The target is a stress-response A/B barrel domain-containing protein: MIRHILLIKFKDSSPASEINKLKGLFESMPEKVEGVQSVEWGINDSPEGKNKDYTHSVLMTFKDEVGRQNYLPHVEHDALKEVFRPLLEDIVVFDYTF

The starting binder is a nanobody: DVQLVESGGGLVQAGGSLRLSCAASGFTISDYWMYWGRQAPGKGREWVSGITPKSGTTAYASSVKGRFTISRDNAKNTLYLQMNNLKPEDTALYYCARLDSPDIFGDTYWGQGTQVTVSS

A model of the two together, with the target as the first chain:
């Protein structure tokens, strides 16, 4: 399996309604894109204060490399990027195979 | 500067074979995620096969697995798709593509495409 992890810093100006729309798009991917096994949306609640202003996370799991390669150029991913890019201040992306 | 030029398409009988080529210029293909995609009339673009940077790990859509083979020749900077046991449902415009980056800032650069038509 492949873990695809996003840590997200949104622009201060990002509307909450658009962030919620983005959440819905991410959560719909297992149903829309073959090989996306699961998606988890999270909001930082760590008391340590070490999140460096990254407030949201996405934890996506691909079944295998086929799933990841299908997702990256997929039209549903393109549609997600159109909503995501204007909201985004910064992002950390971390992938690993397990 | 970046160019992807597909060739090798044509008309073929069901059960036949074709080999598609994608000549790349302006970049080194082994440094990027490279794909074949296709678009049948009236349908959206579908991912067919891909190959990873460096290691060259290959992947295939379930509809073509066992029939199609992606490969690259780094010396010629060329991507290939060997298509065997072709079926009428494989009829489509086939595109070569480069993914700039796997993150959300990466865009896919698509070629012009080469037509494959499989007659029954």
């Amino acid at each position: 399996m492949i873990r695809h992890i996003l840590l997200i810093k949104f622009k201060d100006s990002s509307p909450a309604s658009e962030i919620n729309k983005l959440k819905g798009l991410f959560e719909s991917m297992p149903e829309k894109v073959e090989g996306v096994q699961s998606v988890e949306w999270g909001i930082n609640d760590s008391p340590e204060g070490k999140n460096k202003d990254y407030t949201h996370s996405v934890l996506m799991t691909f079944k295998d490399e086929v799933g990841r390669q299908n997702y990256l150029p997929h039209v549903e991913h393109d549609a997600l990027k159109e909503v995501f890019r204007p909201l985004l201040e910064d992002i950390v992306v971390f992938d690993y195979t397990f | 500067d970046v160019q992807l030029v597909e060739s090798g398409g044509g008309l073929v009988q069901a059960g036949g074979s074709l080999r598609l080529s994608c000549a790349a210029s302006g970049f080194t293909i082994s440094d990027y995620w490279m794909y074949w995609g296709r678009q049948a009339p009236g349908k959206g673009r579908e991912w067919v096969s891909g190959i990873t940077p460096k290691s060259g790990t290959t992947a295939y859509a379930s509809s073509v697995k066992g029939r199609f083979t992606i490969s690259r020749d780094n010396a010629k900077n060329t991507l290939y798709l060997q298509m065997n046991n072709l079926k009428p449902e494989d009829t489509a415009l086939y595109y070569c593509a480069r993914l700039d980056s796997p993150d959300i800032f990466g865009d896919t650069y698509w070629g012009q495409g080469t037509q494959v038509t499989v007659s029954s």

Residues are numbered sequentially along each chain, without an antibody numbering scheme. Nothing here is measured in a lab: every structure is predicted, and each effect is judged from a model's assessment of the interface.

The site is mostly helical and has two parts. Target residues Glu65 to Pro73 meet the binder's Trp33 and Tyr35 in CDR1, Trp47 in the framework, Ala59 in CDR2, and Leu99 and Pro102 in CDR3. Target Lys81, Phe84, Arg85 and Leu88, near Ile91 on a strand, meet CDR3 residues 104 to 107. Each variant is compared with the parent sequence, the best design so far, and its replacements are kept only if it does better.

The first variant, Ile104Pro/Asp107Asn in CDR3, is about as likely to bind as the start, by the model. Proline keeps the backbone hydrogen bond to target Arg85 and trades contact with Lys81 for Ile91, while the neutral Asn107 gives up a salt bridge to Arg85. Binder Ile51 and Ala59 also pick up contacts, so gains and losses may cancel.

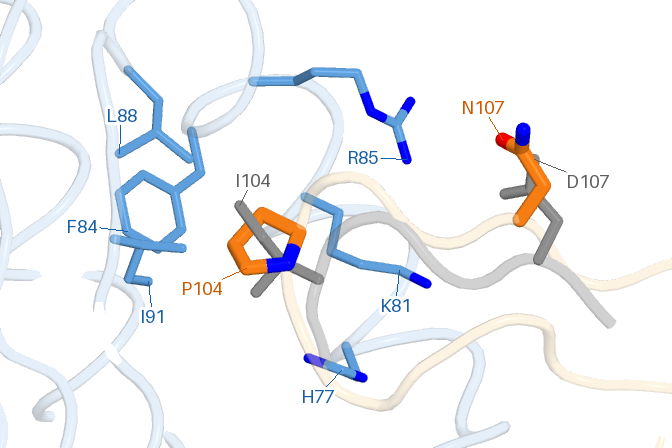
Ile104Pro/Asp107Asn near target Lys81, Arg85 and Ile91, with old side chains in gray, new ones in orange and target residues in blue. Only one of the repeated predictions is pictured each time, with dashes for its possible hydrogen bonds; some don't hold up in repeat predictions, and the text doesn't count them.

Ile104Lys/Phe105Trp makes binding less likely, and the model cannot place the binder reliably. In the parent sequence, Ile104 rests against target Lys81, Phe84 and Leu88, and Phe105 against Leu88. A positive charge near Lys81 and Arg85 could be unwelcome, as could the larger ring.

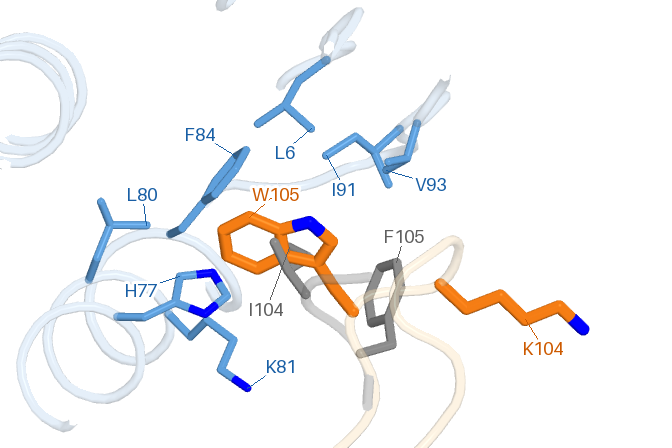
Ile104Lys/Phe105Trp with target Lys81, Phe84 and Ile91.

With Gly50Thr/Ile51Glu/Phe105Asp, the predicted chance of binding falls, and no dependable complex emerges. The two CDR2 positions only graze target Gln69 beforehand. Putting aspartate where a ring meets the target's nonpolar Leu88 is one plausible cost, and disturbing CDR2 is another.

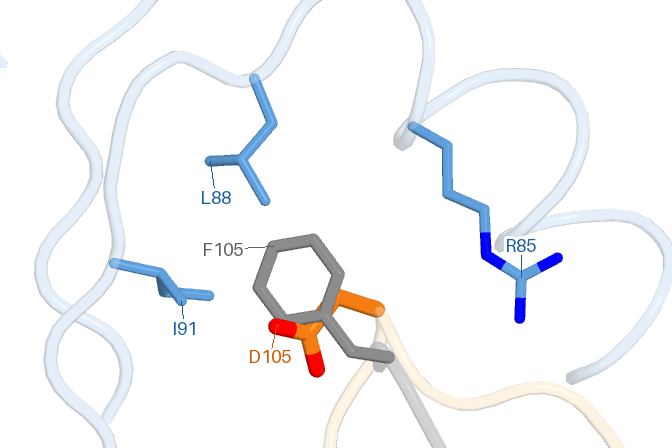
Phe105Asp with target Arg85, Leu88 and Ile91.

Ile51Ser/Leu99Asn/Ile104Asn is also less likely to bind, by the model, and its placement is uncertain. All three replacements exchange a hydrophobic side chain for a polar one. Binder Leu99 normally leans on target Leu72, and Ile104 on Phe84 and Leu88, surfaces that probably offer asparagine little.

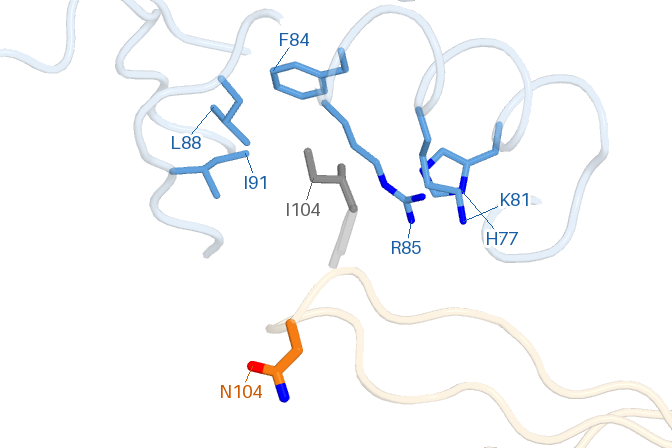
Ile104Asn, with the variant overlaid on the parent's pose, near target Phe84 and Leu88.

In CDR1, Trp33His/Tyr35Met leaves the modelled likelihood of binding about the same. Histidine loses tryptophan's contact with target Glu65 but adds a hydrogen bond to Gln69. Methionine keeps tyrosine's contact with target Pro73 and lets go of Gln69, so the exchange looks roughly even.

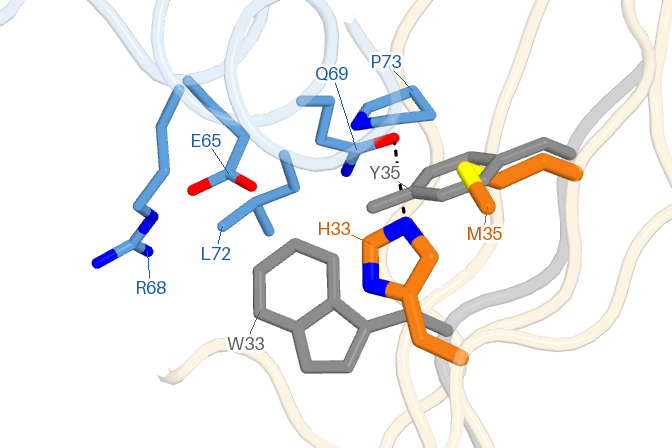
Trp33His/Tyr35Met with target Glu65, Gln69 and Pro73.

Lys54Gly, in CDR2, makes no real difference to the prediction. Neither residue has a lasting contact with the target, which may be why removing a whole charged side chain matters so little.

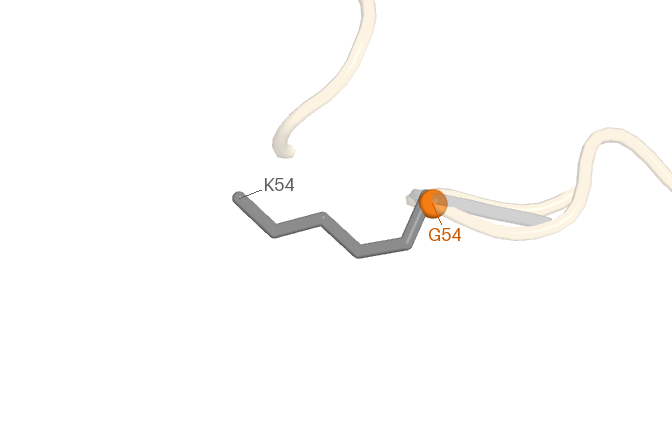
Lys54Gly, with the old binder overlaid on the new pose and no target residue close enough to draw.

Trp33Tyr is more likely to bind, by the model, and becomes the parent sequence. Where tryptophan lies against target Glu65 and Gln69, tyrosine lies against Gln69 and Leu72 and forms a hydrogen bond to Arg68. The backbone of binder Ile51 also gains a hydrogen bond to Gln69. A smaller ring tipped with a hydroxyl seems to suit this mix of polar and nonpolar neighbors.

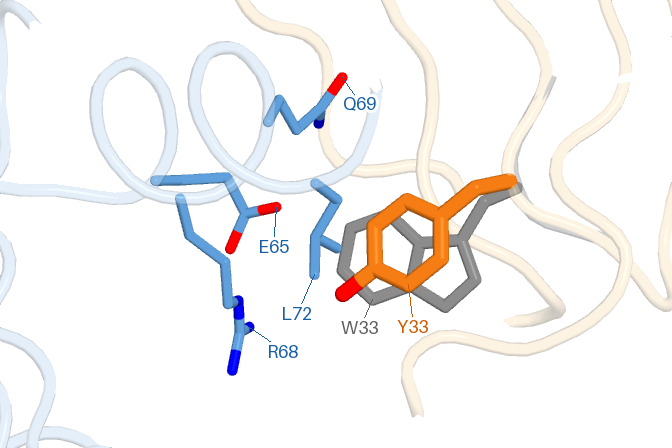
Trp33Tyr with target Glu65, Arg68, Gln69 and Leu72.

Thr52Leu/Ile104Pro/Thr108Ser raises the predicted likelihood of binding, and all three replacements carry forward. In CDR2, position 52 shifts its contact from target Glu65 to Gln69. Pro104 settles against target Ile91 in place of isoleucine's broader contacts, while position 108 still only brushes Pro73.

The surrounding interface adjusts too. Binder Tyr33 now forms hydrogen bonds to both the side chain and backbone of target Gln69, and Trp47 gains contact with Pro73. Binder Tyr35 and Ile51 lose their hold on Gln69, and Pro102 leaves Leu72. The benefit may lie in this rearrangement and cannot be assigned to one replacement.

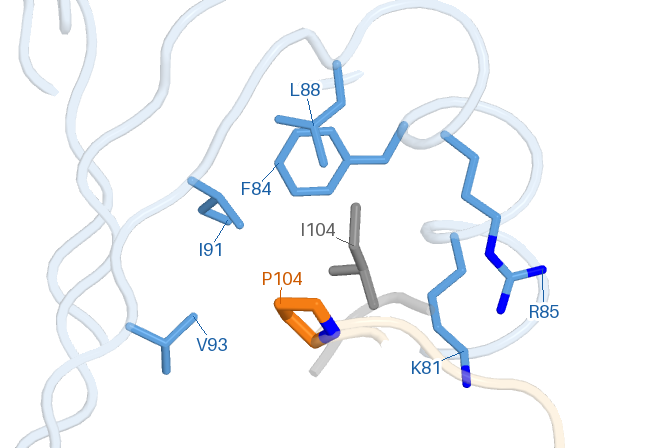
Ile104Pro with target Phe84, Arg85, Leu88 and Ile91.

The CDR3 pair Leu99Ile/Ser101Leu comes out about as likely to bind as the parent sequence and is set aside. Ile99 touches target Pro73 as well as Leu72, and Leu101 reaches Leu72 where serine has no steady partner. The added contacts bring no net gain in the model.

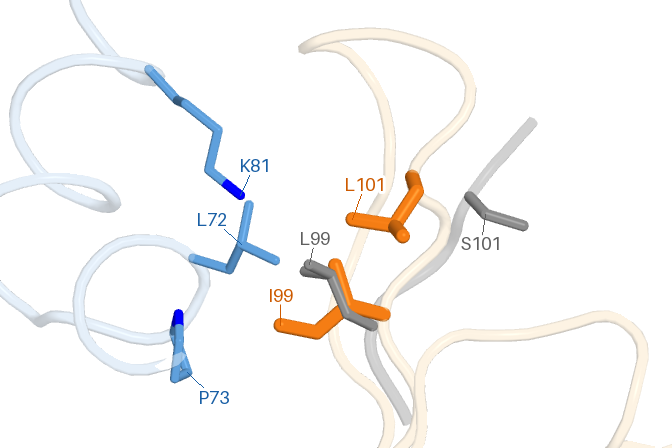
Leu99Ile/Ser101Leu with target Leu72, Pro73 and Lys81.

For Leu52Asn/Thr57Asn/Asp107Asn, the model finds binding less likely. Asn52 swaps packing against target Gln69 for a hydrogen bond to Glu65. Position 57, in CDR2, loses its Glu65 contact and its backbone hydrogen bond to Gln69, and position 107 loses the salt bridge to Arg85. A new backbone hydrogen bond from binder Gly50 to Gln69 apparently cannot compensate.

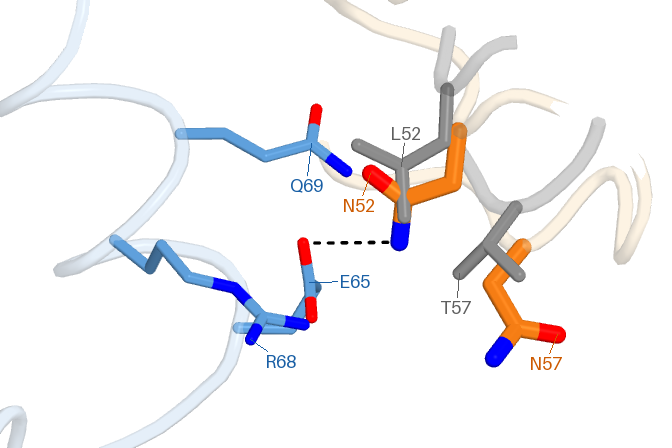
Leu52Asn/Thr57Asn with target Glu65, Arg68 and Gln69.

Leu52Thr/Ala59Ser/Asp103Thr is far less likely to bind, by the model, which finds no convincing arrangement. In the parent sequence, Leu52 touches target Gln69, Ala59 nestles against Glu65, Val66 and Gln69, and Asp103 in CDR3 has no regular partner. Serine may fit poorly in alanine's snug spot, but the other replacements could also contribute.

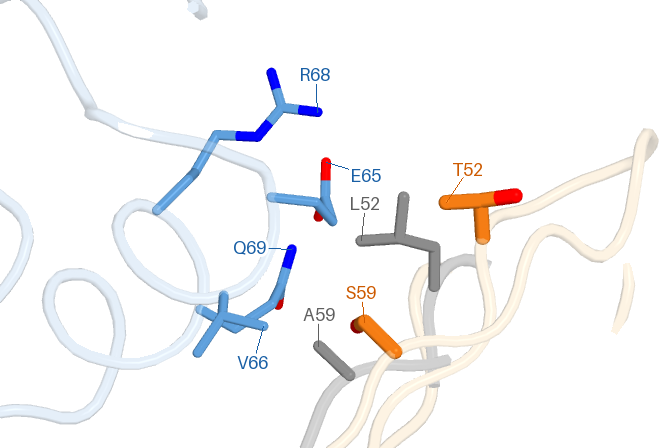
Leu52Thr/Ala59Ser with target Glu65, Val66 and Gln69.

Thr57Asn alone lowers the predicted chance of binding. The contact with target Glu65 and the backbone hydrogen bond to Gln69 disappear again. Threonine's branched side chain may help position this stretch of CDR2, showing how even a backbone interaction can depend on the side chain.

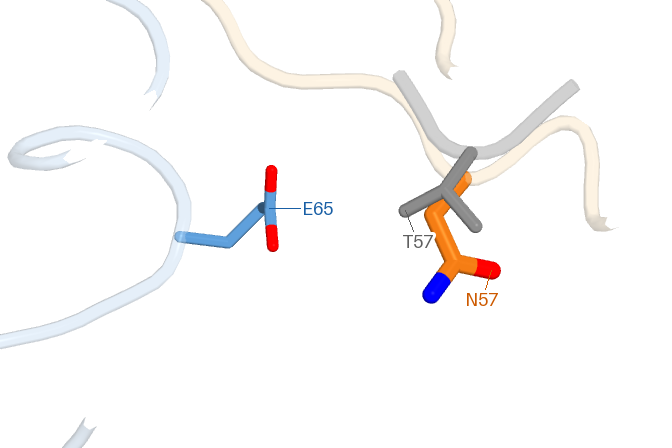
Thr57Asn beside target Glu65.

Leu99Ile by itself leaves the nanobody less likely to bind in the model. Isoleucine keeps target Leu72 and adds Pro73, so the contacts do not explain the drop. Since Leu99Ile/Ser101Leu is neutral on the same parent sequence, Leu101 appears to offset this cost.

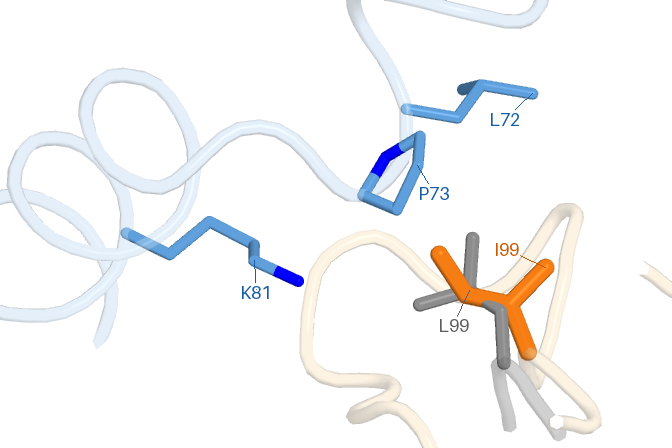
Leu99Ile with target Leu72, Pro73 and Lys81.

With Leu52Gln/Asp107Asn, binding is predicted to be less likely. Gln52, like asparagine at that position, forms a hydrogen bond to target Glu65 and stops packing against Gln69. Asn107 holds target Arg85 by a hydrogen bond but lacks aspartate's charge attraction. Either trade could be responsible.

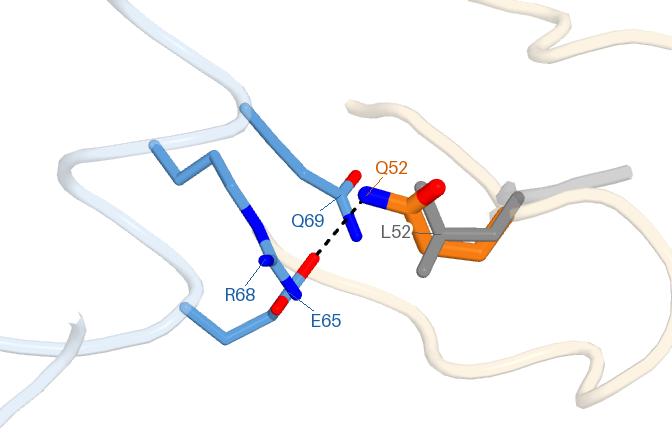
Leu52Gln with target Glu65, Arg68 and Gln69.

Leu52His makes binding far less likely, by the model, and leaves no trustworthy structure to inspect. This single replacement shows that position 52 is sensitive. A rigid, polar ring may be unable to sit where leucine meets target Gln69.

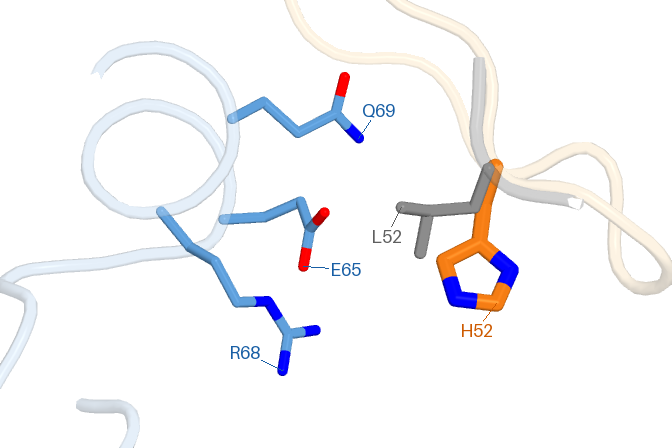
Leu52His, with the variant overlaid on the parent's pose, near target Glu65, Arg68 and Gln69.

Ser101Leu/Pro102Ser is far more likely to bind, by the model, and becomes the parent sequence. Leu101 adds a hydrophobic contact with target Leu72, while position 102 has no stable contact before or after. Binder Tyr33 also gains packing against target Pro73, and Phe105 against Arg85. Removing proline may free the loop to seat the leucine better, though neither replacement is tested alone.

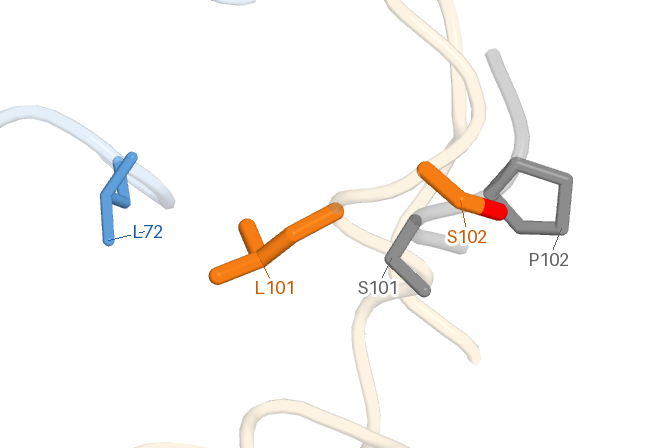
Ser101Leu/Pro102Ser beside target Leu72.

Gly106Arg, in CDR3, reduces the modelled likelihood of binding. Its backbone hydrogen bond to target Lys81 survives, so the contacts give no clear cause. The loop may need glycine's flexibility, or the added positive charge may be unfavorable near target Lys81 and Arg85.

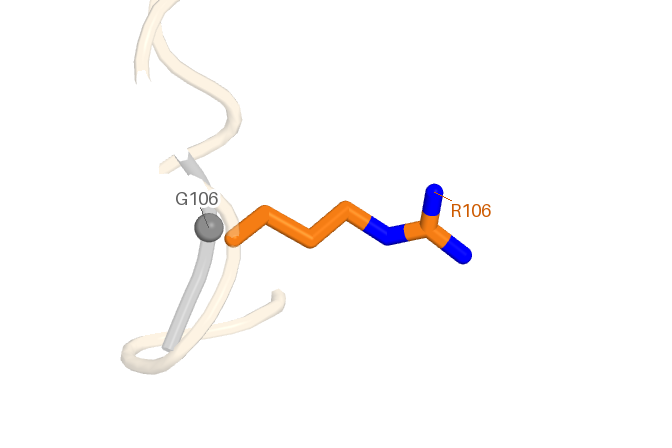
Gly106Arg, with no target residue close enough to draw.

Ile51Asn/Pro104Trp/Phe105Glu is less likely to bind than the parent sequence, by the model. Position 51 still only skims target Gln69. Trp104 adds target Lys81 and Phe84 to its Ile91 contact, and binder Gly106 gains a backbone hydrogen bond to Arg85. Glu105 holds on to Arg85 but loses phenylalanine's packing against Lys81, Phe84 and Leu88, which may outweigh those gains.

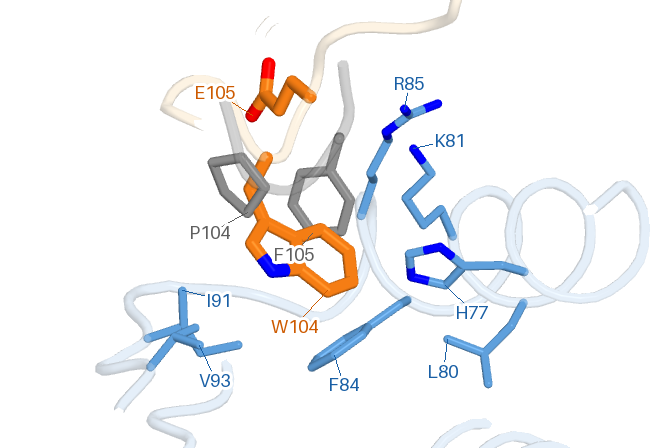
Pro104Trp/Phe105Glu with target Lys81, Phe84, Arg85 and Ile91.

The best design overall carries Trp33Tyr/Thr52Leu/Ser101Leu/Pro102Ser/Ile104Pro/Thr108Ser. The model is confident in its interface and finds it far more likely to bind than the start.

Its sequence is: DVQLVESGGGLVQAGGSLRLSCAASGFTISDYYMYWGRQAPGKGREWVSGILPKSGTTAYASSVKGRFTISRDNAKNTLYLQMNNLKPEDTALYYCARLDLSDPFGDSYWGQGTQVTVSS

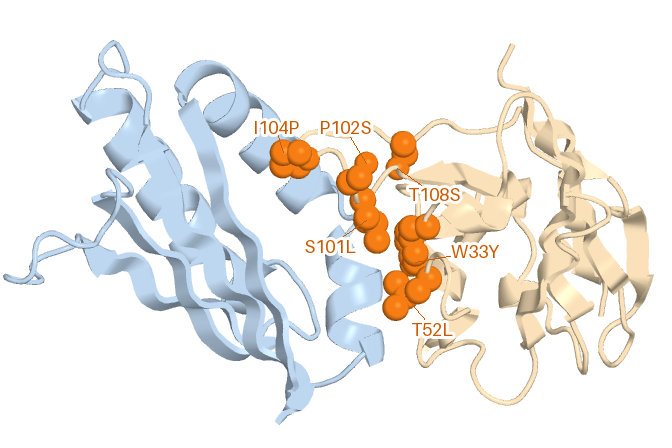
The final complex, with the target in pale blue, the binder in pale orange and the side chains that differ from the start as orange spheres.

Around target Gln69, the predictions favor a binder with tyrosine at 33 for both packing and hydrogen bonding, leucine at 52 and threonine at 57, supported by Tyr35, Trp47 and the small Ala59. Against target Leu72, they favor leucines at binder positions 99 and 101, the latter paired with serine at 102. Across target Lys81 to Ile91, the preferred CDR3 offers proline at 104, a hydrophobic phenylalanine ring at 105, glycine at 106 and aspartate at 107 to pair with Arg85, although that salt bridge is never tested in isolation.

The clearest replacements to avoid are Leu52His, Thr57Asn, Leu99Ile and Gly106Arg, each of which lowers the predicted likelihood of binding by itself. Combined variants also argue, less directly, against other polar side chains at 52, lysine or asparagine at 104, and acidic residues at 105. Overall, the predictions favor well-fitted packing with a few specific polar interactions, and an extra contact alone is no promise of improvement.